A leucine that offers both a greasy side chain and a backbone open to hydrogen bonding marks this site on phosphoribosylglycinamide formyltransferase from Actinomycetota, an enzyme of purine synthesis. All structures and outcomes here come from computer prediction, not measurement.

Target sequence: MAARVVLLASGSGSLAQAIIDAEELDIEIVALISDNPDAHALTRAKEANIQTFVIPMKNSRDEWNQGIIQTVVSLSADLVVSAGFMRILPADFVNRFPTINSHPALLPQFPGAHAVRDALAAGVLVTGTTVHWVDDGVDTGPIITQMEVPVLPGDDEATLHERIKKVERGLIVATIALILPTLERNV

Starting 69-residue minibinder: NFLFMVAKQLRIIKKIIARLFPDDPELAERVFLYFLRLILKRVGKRYGLDDDFDEEEDEEDFLRRFYDR

The two are predicted to dock like this:
């Protein structure tokens, strides 16, 4: 029985696209959800015949929290994948739905929104990407997989981030394959 | 059986890695060996052969919140 997967994305959706393209996985992507009505990830999902939801952050955090929780409840998700999603998920969400995130650093190094910039500023020769379970902290849930990515002479934030993204796309898809047997199905 | 499912999982992961790292066979090999090691740890735990449970115990405890009733 295929696992029911919900994707979360705020931007270009290249990580989500890698998952959409993964015919090797025994999953059904039941929706892509964005907080940003202009996210290119929405176009990618529509082109793949995946239903989409847009839940923008307006003036009420509580309304947003309940909206995303009720949307995912209605989808009977077995796994939520935060694939370039920029909003912090509420504790009630991450305690209800097994959720993974891909972070462009070797956690616990460089947590937070500026991981690539911070790695460059620190002068490290090696950074990486981490896939982890999402708990109610920022980048603090149990690590599932990590891969190192070299920092090359002359890198700026854009060139380093793009090198990380190449590894990120492969790592997230393989990590989903790794964890699928551990998931219980809602059906 | 369990070993058949492990072999199937490894084959799937190998296909994924080959498709997603097509121009960098050294990286593809490192990524595959990394996943092989992770899967062998899970096999060792199932058969009582492993000496280090800390990271896997944290994951199992974390997942319990969703499935224990």
């Amino acid at each position: 029985m295929a696992a029911r997967v919900v994707l979360l994305a705020s931007g270009s959706g290249s990580l989500a696209q890698a998952i959409i393209d993964a015919e090797e996985l025994d999953i059904e992507i039941v929706a892509l959800i964005s907080d940003n009505p202009d996210a290119h990830a929405l176009t990618r999902a529509k082109e793949a015949n995946i239903q989409t939801f847009v839940i923008p952050m307006k003036n009420s955090r509580d309304e947003w929290n309940q909206g995303i929780i009720q949307t995912v409840v209605s989808l009977s998700a077995d796994l939520v994948v935060s694939a370039g999603f920029m909003r912090i998920l509420p504790a009630d969400f991450v305690n209800r739905f097994p959720t993974i995130n891909s972070h462009p650093a070797l956690l616990p190094q460089f947590p937070g929104a500026h991981a690539v910039r911070d790695a460059l500023a620190a002068g490290v020769l090696v950074t990486g990407t981490t896939v982890h379970w999402v708990d109610d902290g920022v980048d603090t849930g149990p690590i599932i997989t990590q891969m190192e990515v070299p920092v090359l002479p002359g890198d700026d934030e854009a060139t380093l981030h793009e090198r990380i993204k190449k590894v990120e796309r492969g790592l997230i898809v393989a990590t989903i394959a790794l964890i699928l047997p551990t998931l219980e199905r809602n059906v | 059986n369990f070993l058949f499912m492990v072999a199937k999982q490894l084959r799937i992961i190998k296909k994924i890695i080959a498709r997603l790292f097509p121009d960098d066979p050294e990286l593809a090999e490192r990524v595959f060996l990394y996943f092989l090691r992770l899967i062998l740890k899970r096999v060792g735990k199932r058969y009582g052969l492993d000496d280090d449970f800390d990271e896997e115990e944290d994951e199992e405890d974390f997942l319990r919140r969703f499935y224990d009733r």

The binder's first two helices lie against the target helix bearing that leucine, Leu178, and a neighboring strand, while its third reaches toward target Trp133. Each design is compared with the parent sequence, the best so far. Substitutions always refer to the binder.

What does I13V/F62I/F66T do?

Prediction: Binding is about unchanged. In helix 1, Val13 only grazes the target where Ile13 packs against Ala177 and Leu178. In helix 3, the replaced phenylalanines give up the target patches around Trp133 and Phe97, and the pose shifts. These aromatic contacts appear dispensable.

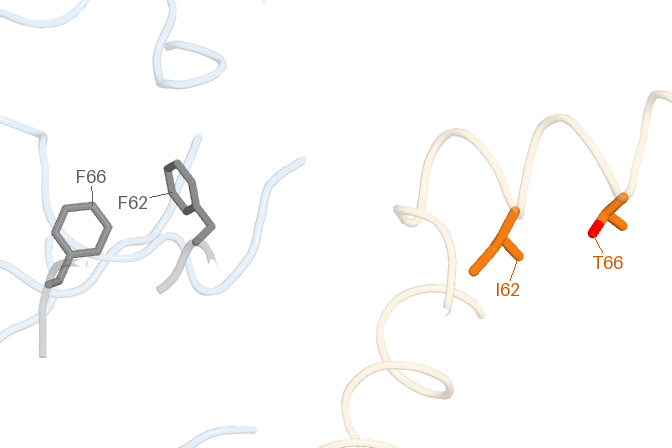
F62I and F66T, with the old binder overlaid on the new pose and no target residue near enough to draw; close-ups show old side chains gray, new ones orange and target residues blue. Throughout, dashed lines are the polar contacts of just the one model drawn; the discussion ignores those that don't recur across predictions.

How does L38A/D58E compare?

Prediction: It should bind about as well. Leu38 in helix 2 only brushes target Ile144, Thr145 and Leu178, so alanine has little to lose. Either acid at helix 3 position 58 just skims target Pro142.

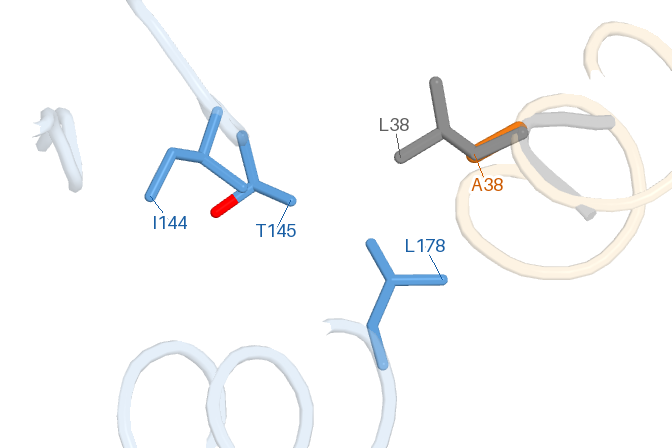
L38A beside target Ile144, Thr145 and Leu178.

What follows from I12F/E59Y/Y67W?

Prediction: The complex is strongly destabilized. Phe12 in helix 1 extends its packing from target Glu24 to Leu25 and Ala177, but the pose shifts. Helix 3 loses Glu59's hydrogen bond to target Trp133 and Tyr67's hold on target Leu183 and Glu184. No substitution can be singled out.

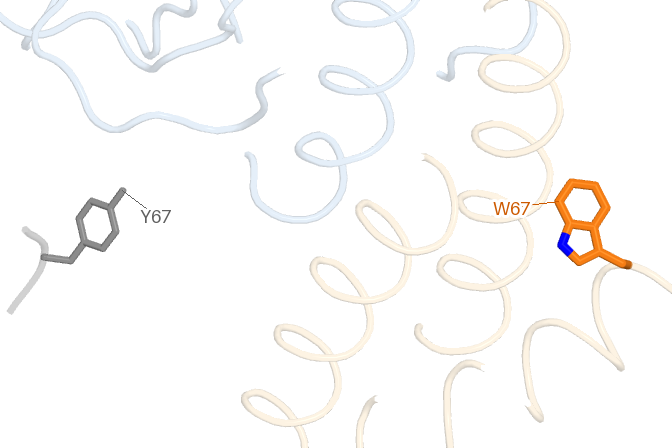
Y67W, with the old binder overlaid on the new pose and no target residue near enough to draw.

What happens with Y34S/F35Q in helix 2?

Prediction: This design binds far worse, and no reliable pose emerges. In the parent, Tyr34 lies along the target strand, hydrogen bonding to the Gln146 backbone, and Phe35 nestles among target Thr145, Leu171, Ala174, Thr175 and Leu178. Polar replacements probably cover this largely hydrophobic surface poorly.

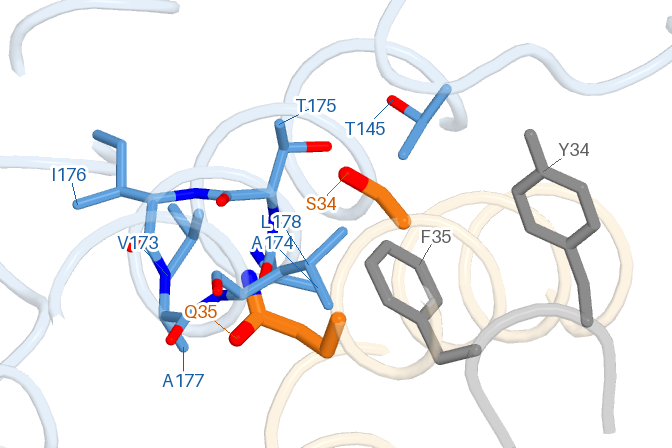
Y34S and F35Q overlaid on the parent's pose, near target Thr145, Ala174, Thr175 and Leu178.

How does K15R/F21W/Y34D fare?

Prediction: Binding holds roughly level. Position 15 in helix 1 still grazes target Glu24, and loop residue Trp21 keeps target Gly170 while trading Val167 for Met147. Asp34 abandons the strand, which suggests that Phe35 is the more important of the two neighboring rings.

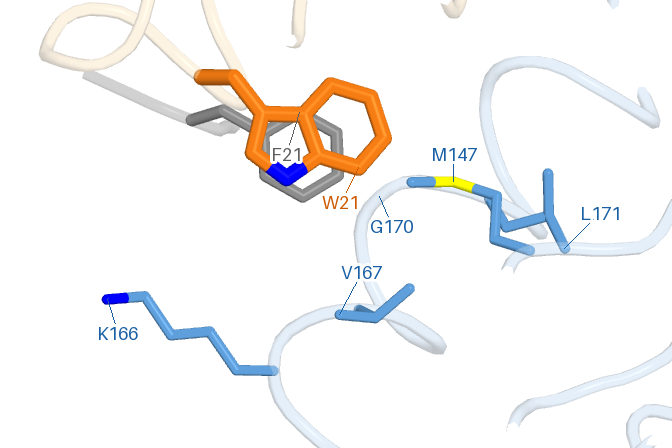
F21W near target Met147, Val167 and Gly170.

What is the effect of L27Y/V31Y in helix 2?

Prediction: The pair destabilizes the complex. Tyr27 packs against target Val167, which leucine hardly reaches. Tyr31 keeps valine's contact with target Met147 and adds Val167, Gly170 and Leu171, including backbone hydrogen bonds. These gains do not explain the decline.

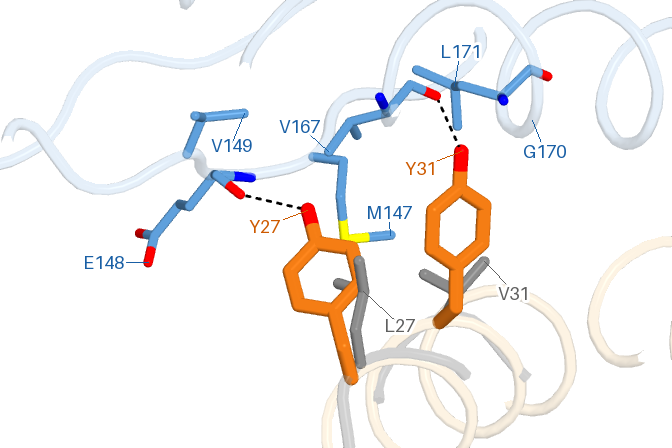
L27Y and V31Y near target Met147, Val167, Gly170 and Leu171.

Where does F35M/E59S/Y67W leave the binder?

Prediction: It binds much worse. Met35 retains target Thr145 and Ala174 but loses Leu171, Thr175 and Leu178, perhaps because a flexible chain fills less of the space than a ring. Ser59 also lets go of target Trp133, and Trp67 moves to target Glu148, so the cause may be shared.

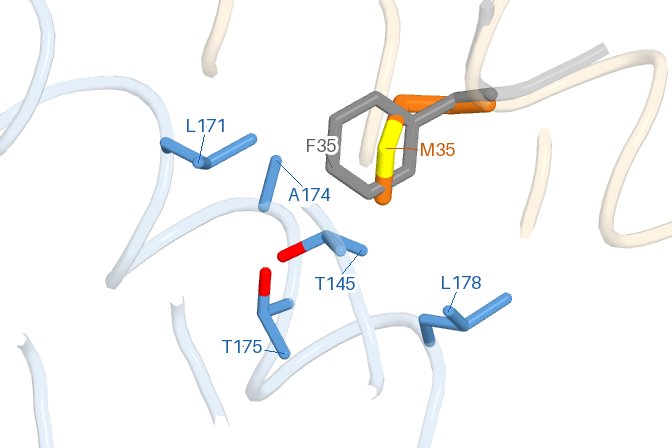
F35M among target Thr145, Leu171, Ala174, Thr175 and Leu178.

What about F35D/Y67F?

Prediction: The complex is severely destabilized, with no dependable pose. Phe67 lacks only tyrosine's hydroxyl, whereas Asp35 puts a charge where the parent's ring meets target Leu171 and Leu178. The cost of burying that charge is the likelier cause, though neither substitution is tested alone.

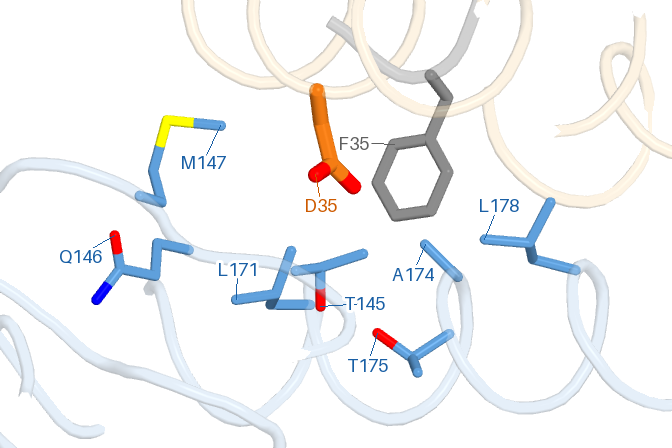
F35D with target Thr145, Leu171, Ala174, Thr175 and Leu178.

How does L20M/L38F/R42T perform?

Prediction: Binding is far worse. Met20 in helix 1 keeps target Gly170 and exchanges Val173 for Met147. Phe38 now presses on target Leu178, while Thr42 in helix 2 loses arginine's packing and backbone hydrogen bond there. Binder Gln9 loses its bond to Leu178 too, so disruption around this leucine is a plausible cause.

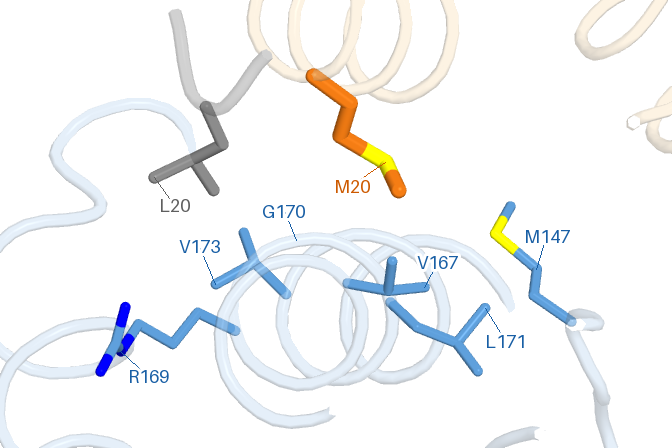
L20M near target Met147, Gly170 and Val173.

What does G44A/D50P change?

Prediction: This design binds better and becomes the parent sequence. Neither position has a lasting target contact, before or after. Alanine may steady helix 2 and proline may stiffen the following loop, but the contacts cannot account for the gain.

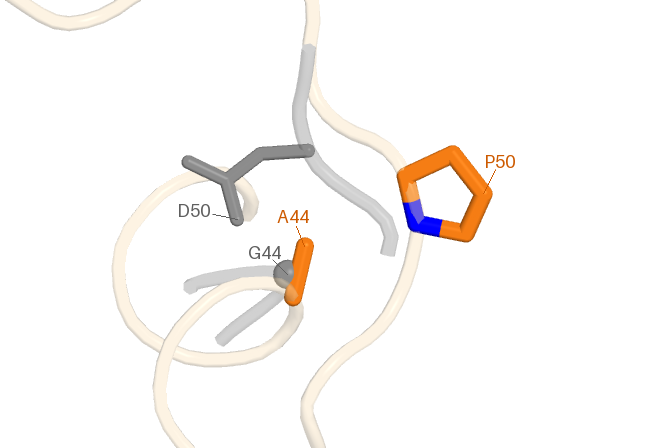
G44A and D50P, with no target residue near enough to draw.

How does R19N/F21N/R65K compare with this parent?

Prediction: It binds worse. In helix 1, Arg19's salt bridge to target Glu24 becomes a neutral hydrogen bond. Asn21 only skims target Lys166, where phenylalanine covers Val167 and Gly170, and Lys65 in helix 3 preserves the bond to target Asn95. Lost charge pairing or lost hydrophobic cover could be responsible.

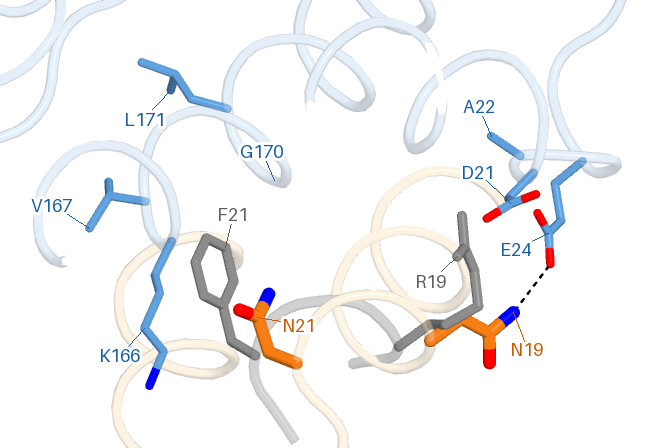
R19N and F21N near target Glu24, Lys166, Val167 and Gly170.

What results from L20E/Y34V?

Prediction: Stability hardly moves. Glu20 keeps target Gly170 but releases Val173, and Val34 touches only target Thr145, without the backbone hydrogen bond. Tyr34 again looks replaceable, and position 20 tolerates a charge.

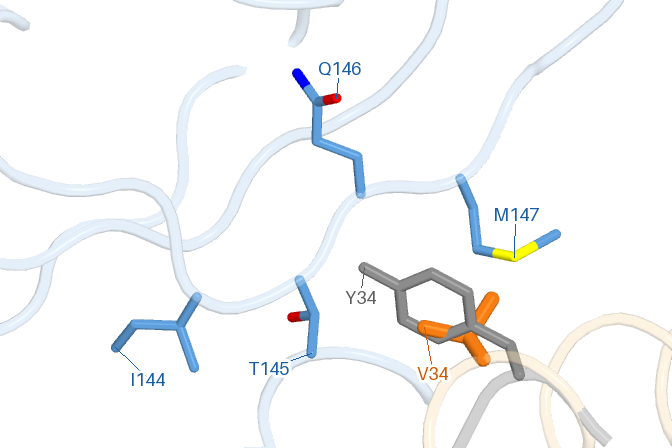
Y34V beside target Thr145, Gln146 and Met147.

What does L20M/L27F/F62A do?

Prediction: It stabilizes the complex, and all three substitutions are carried forward. Met20 lies on target Arg169 and Gly170, and Phe27 packs against target Met147 and Val167, a hydrophobic patch that leucine scarcely reaches. Ala62 leaves target Trp133, as do binder Glu59 and Leu63. The added packing may outweigh that loss, though no substitution is isolated. The reappearance of L20M suggests that its partners drove the earlier decline.

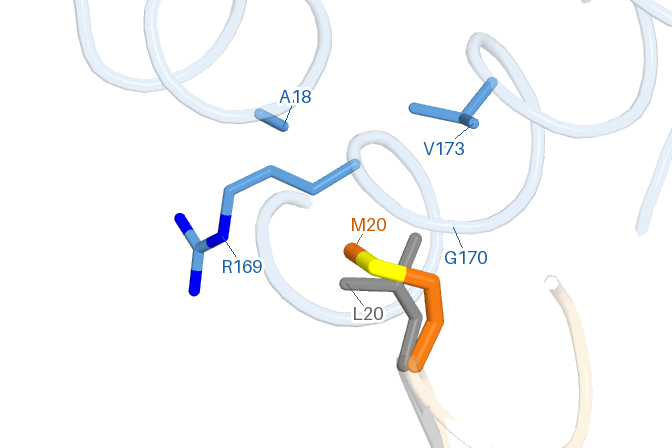
L20M near target Arg169, Gly170 and Val173.

How does I17L/K41E fare?

Prediction: Binding stays about the same. Leu17 in helix 1 settles against target Ala174, which isoleucine only brushes. Position 41 in helix 2 has no lasting target contact with either charge.

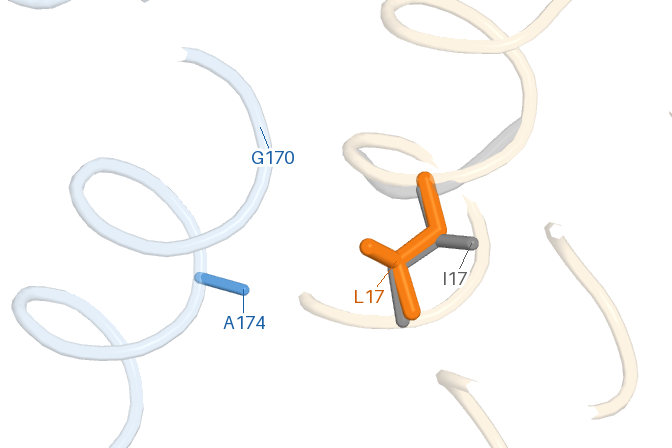
I17L beside target Gly170 and Ala174.

And M5E/I17L?

Prediction: Little changes. Leu17 again meets target Ala174, while Glu5 in helix 1 gives up methionine's faint touch on target Pro181, apparently a minor contact.

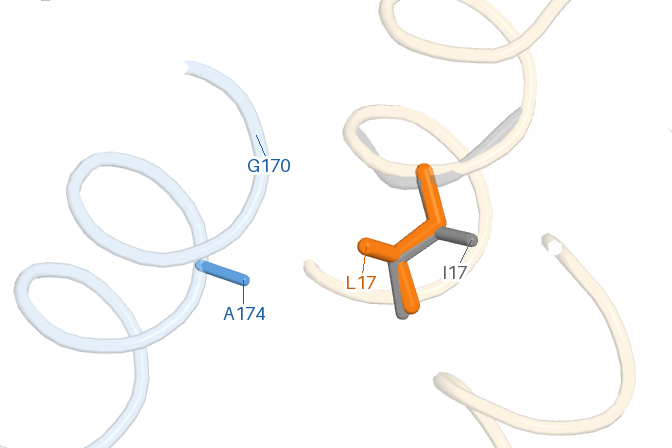
I17L with target Gly170 and Ala174.

What about N1S/I17L?

Prediction: The complex is about as stable as before. The binder's first residue stays clear of the target either way. Leu17's closer fit against target Ala174 thus brings no evident gain with any partner tried.

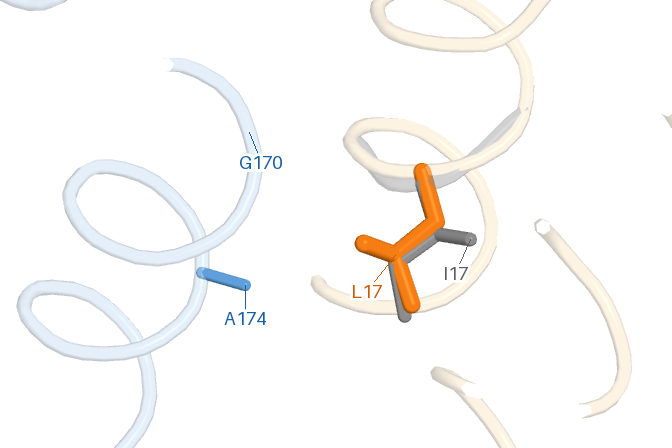
I17L near target Gly170 and Ala174.

What is the outcome of M20Q/F27I/V31Y?

Prediction: The design binds far worse. Gln20 trades packing on target Arg169 for a hydrogen bond to the target Lys166 backbone. Ile27 loses target Met147 and Val167, while Tyr31 keeps Met147. Binder Phe21 also slips off target Val167 and Gly170, and Phe35 off target Thr175. Both designs containing Tyr31 decline, hinting that its bulk disturbs neighboring packing, although losing Phe27 may also matter.

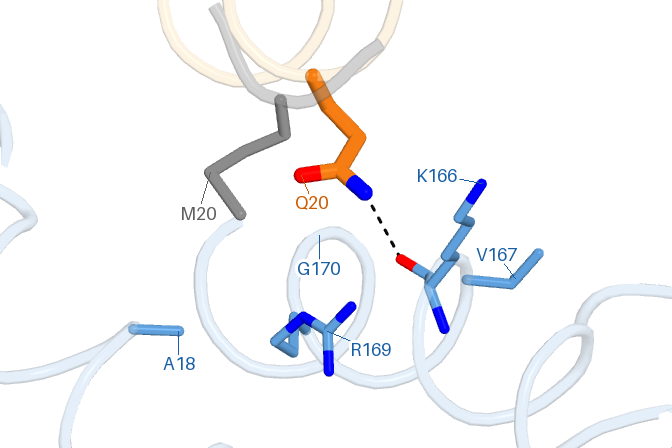
M20Q near target Lys166, Arg169 and Gly170.

How does M5E/I12T perform?

Prediction: Binding is essentially unaltered. Glu5 again leaves target Pro181, and Thr12 rests against target Glu24 as isoleucine does. This polar neighbor seems to accept a smaller, polar side chain.

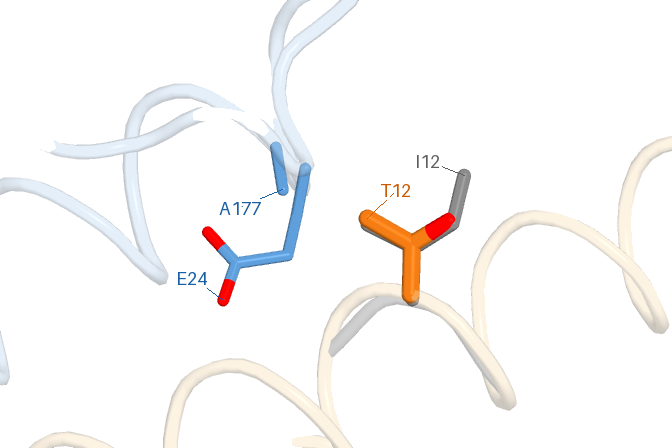
I12T beside target Glu24 and Ala177.

The best design overall carries L20M/L27F/G44A/D50P/F62A. It is predicted to bind far better than the starting design, with a confidently modelled interface.

Final sequence: NFLFMVAKQLRIIKKIIARMFPDDPEFAERVFLYFLRLILKRVAKRYGLPDDFDEEEDEEDALRRFYDR

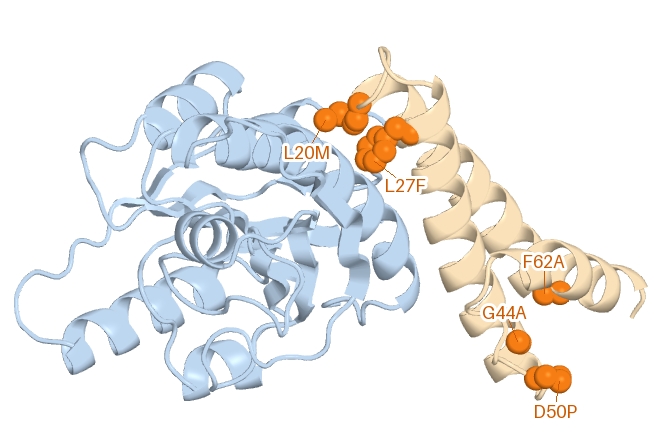
The final complex, with the target pale blue, the binder pale orange and side chains that differ from the start as orange spheres.

The predictions favor a binder whose first two helices cover the target's hydrophobic surface from Met147 and Val167 to Leu178. They favor phenylalanine at binder position 35, among target Leu171, Ala174 and Leu178, and aromatic rings at 21 and 27 near target Val167 and Met147, with a compact valine at 31. Around this core, the favored design keeps Gln9 and Arg42 hydrogen bonding to the target backbone at Leu178, Arg19 paired with target Glu24, and Met20 over target Gly170. Ala44 and Pro50 are favored together, possibly for supporting the fold.

Binder positions 12, 34 and 62 appear forgiving, and helix 3 has no steady target contact in the final model. The changes to avoid are a polar or slimmer residue at 35, tyrosine at 31, and combinations that remove Arg42 or both Arg19 and Phe21. Replacing Tyr67 also warrants caution, since every such design is predicted to bind far worse. All of these preferences are inferred from grouped substitutions.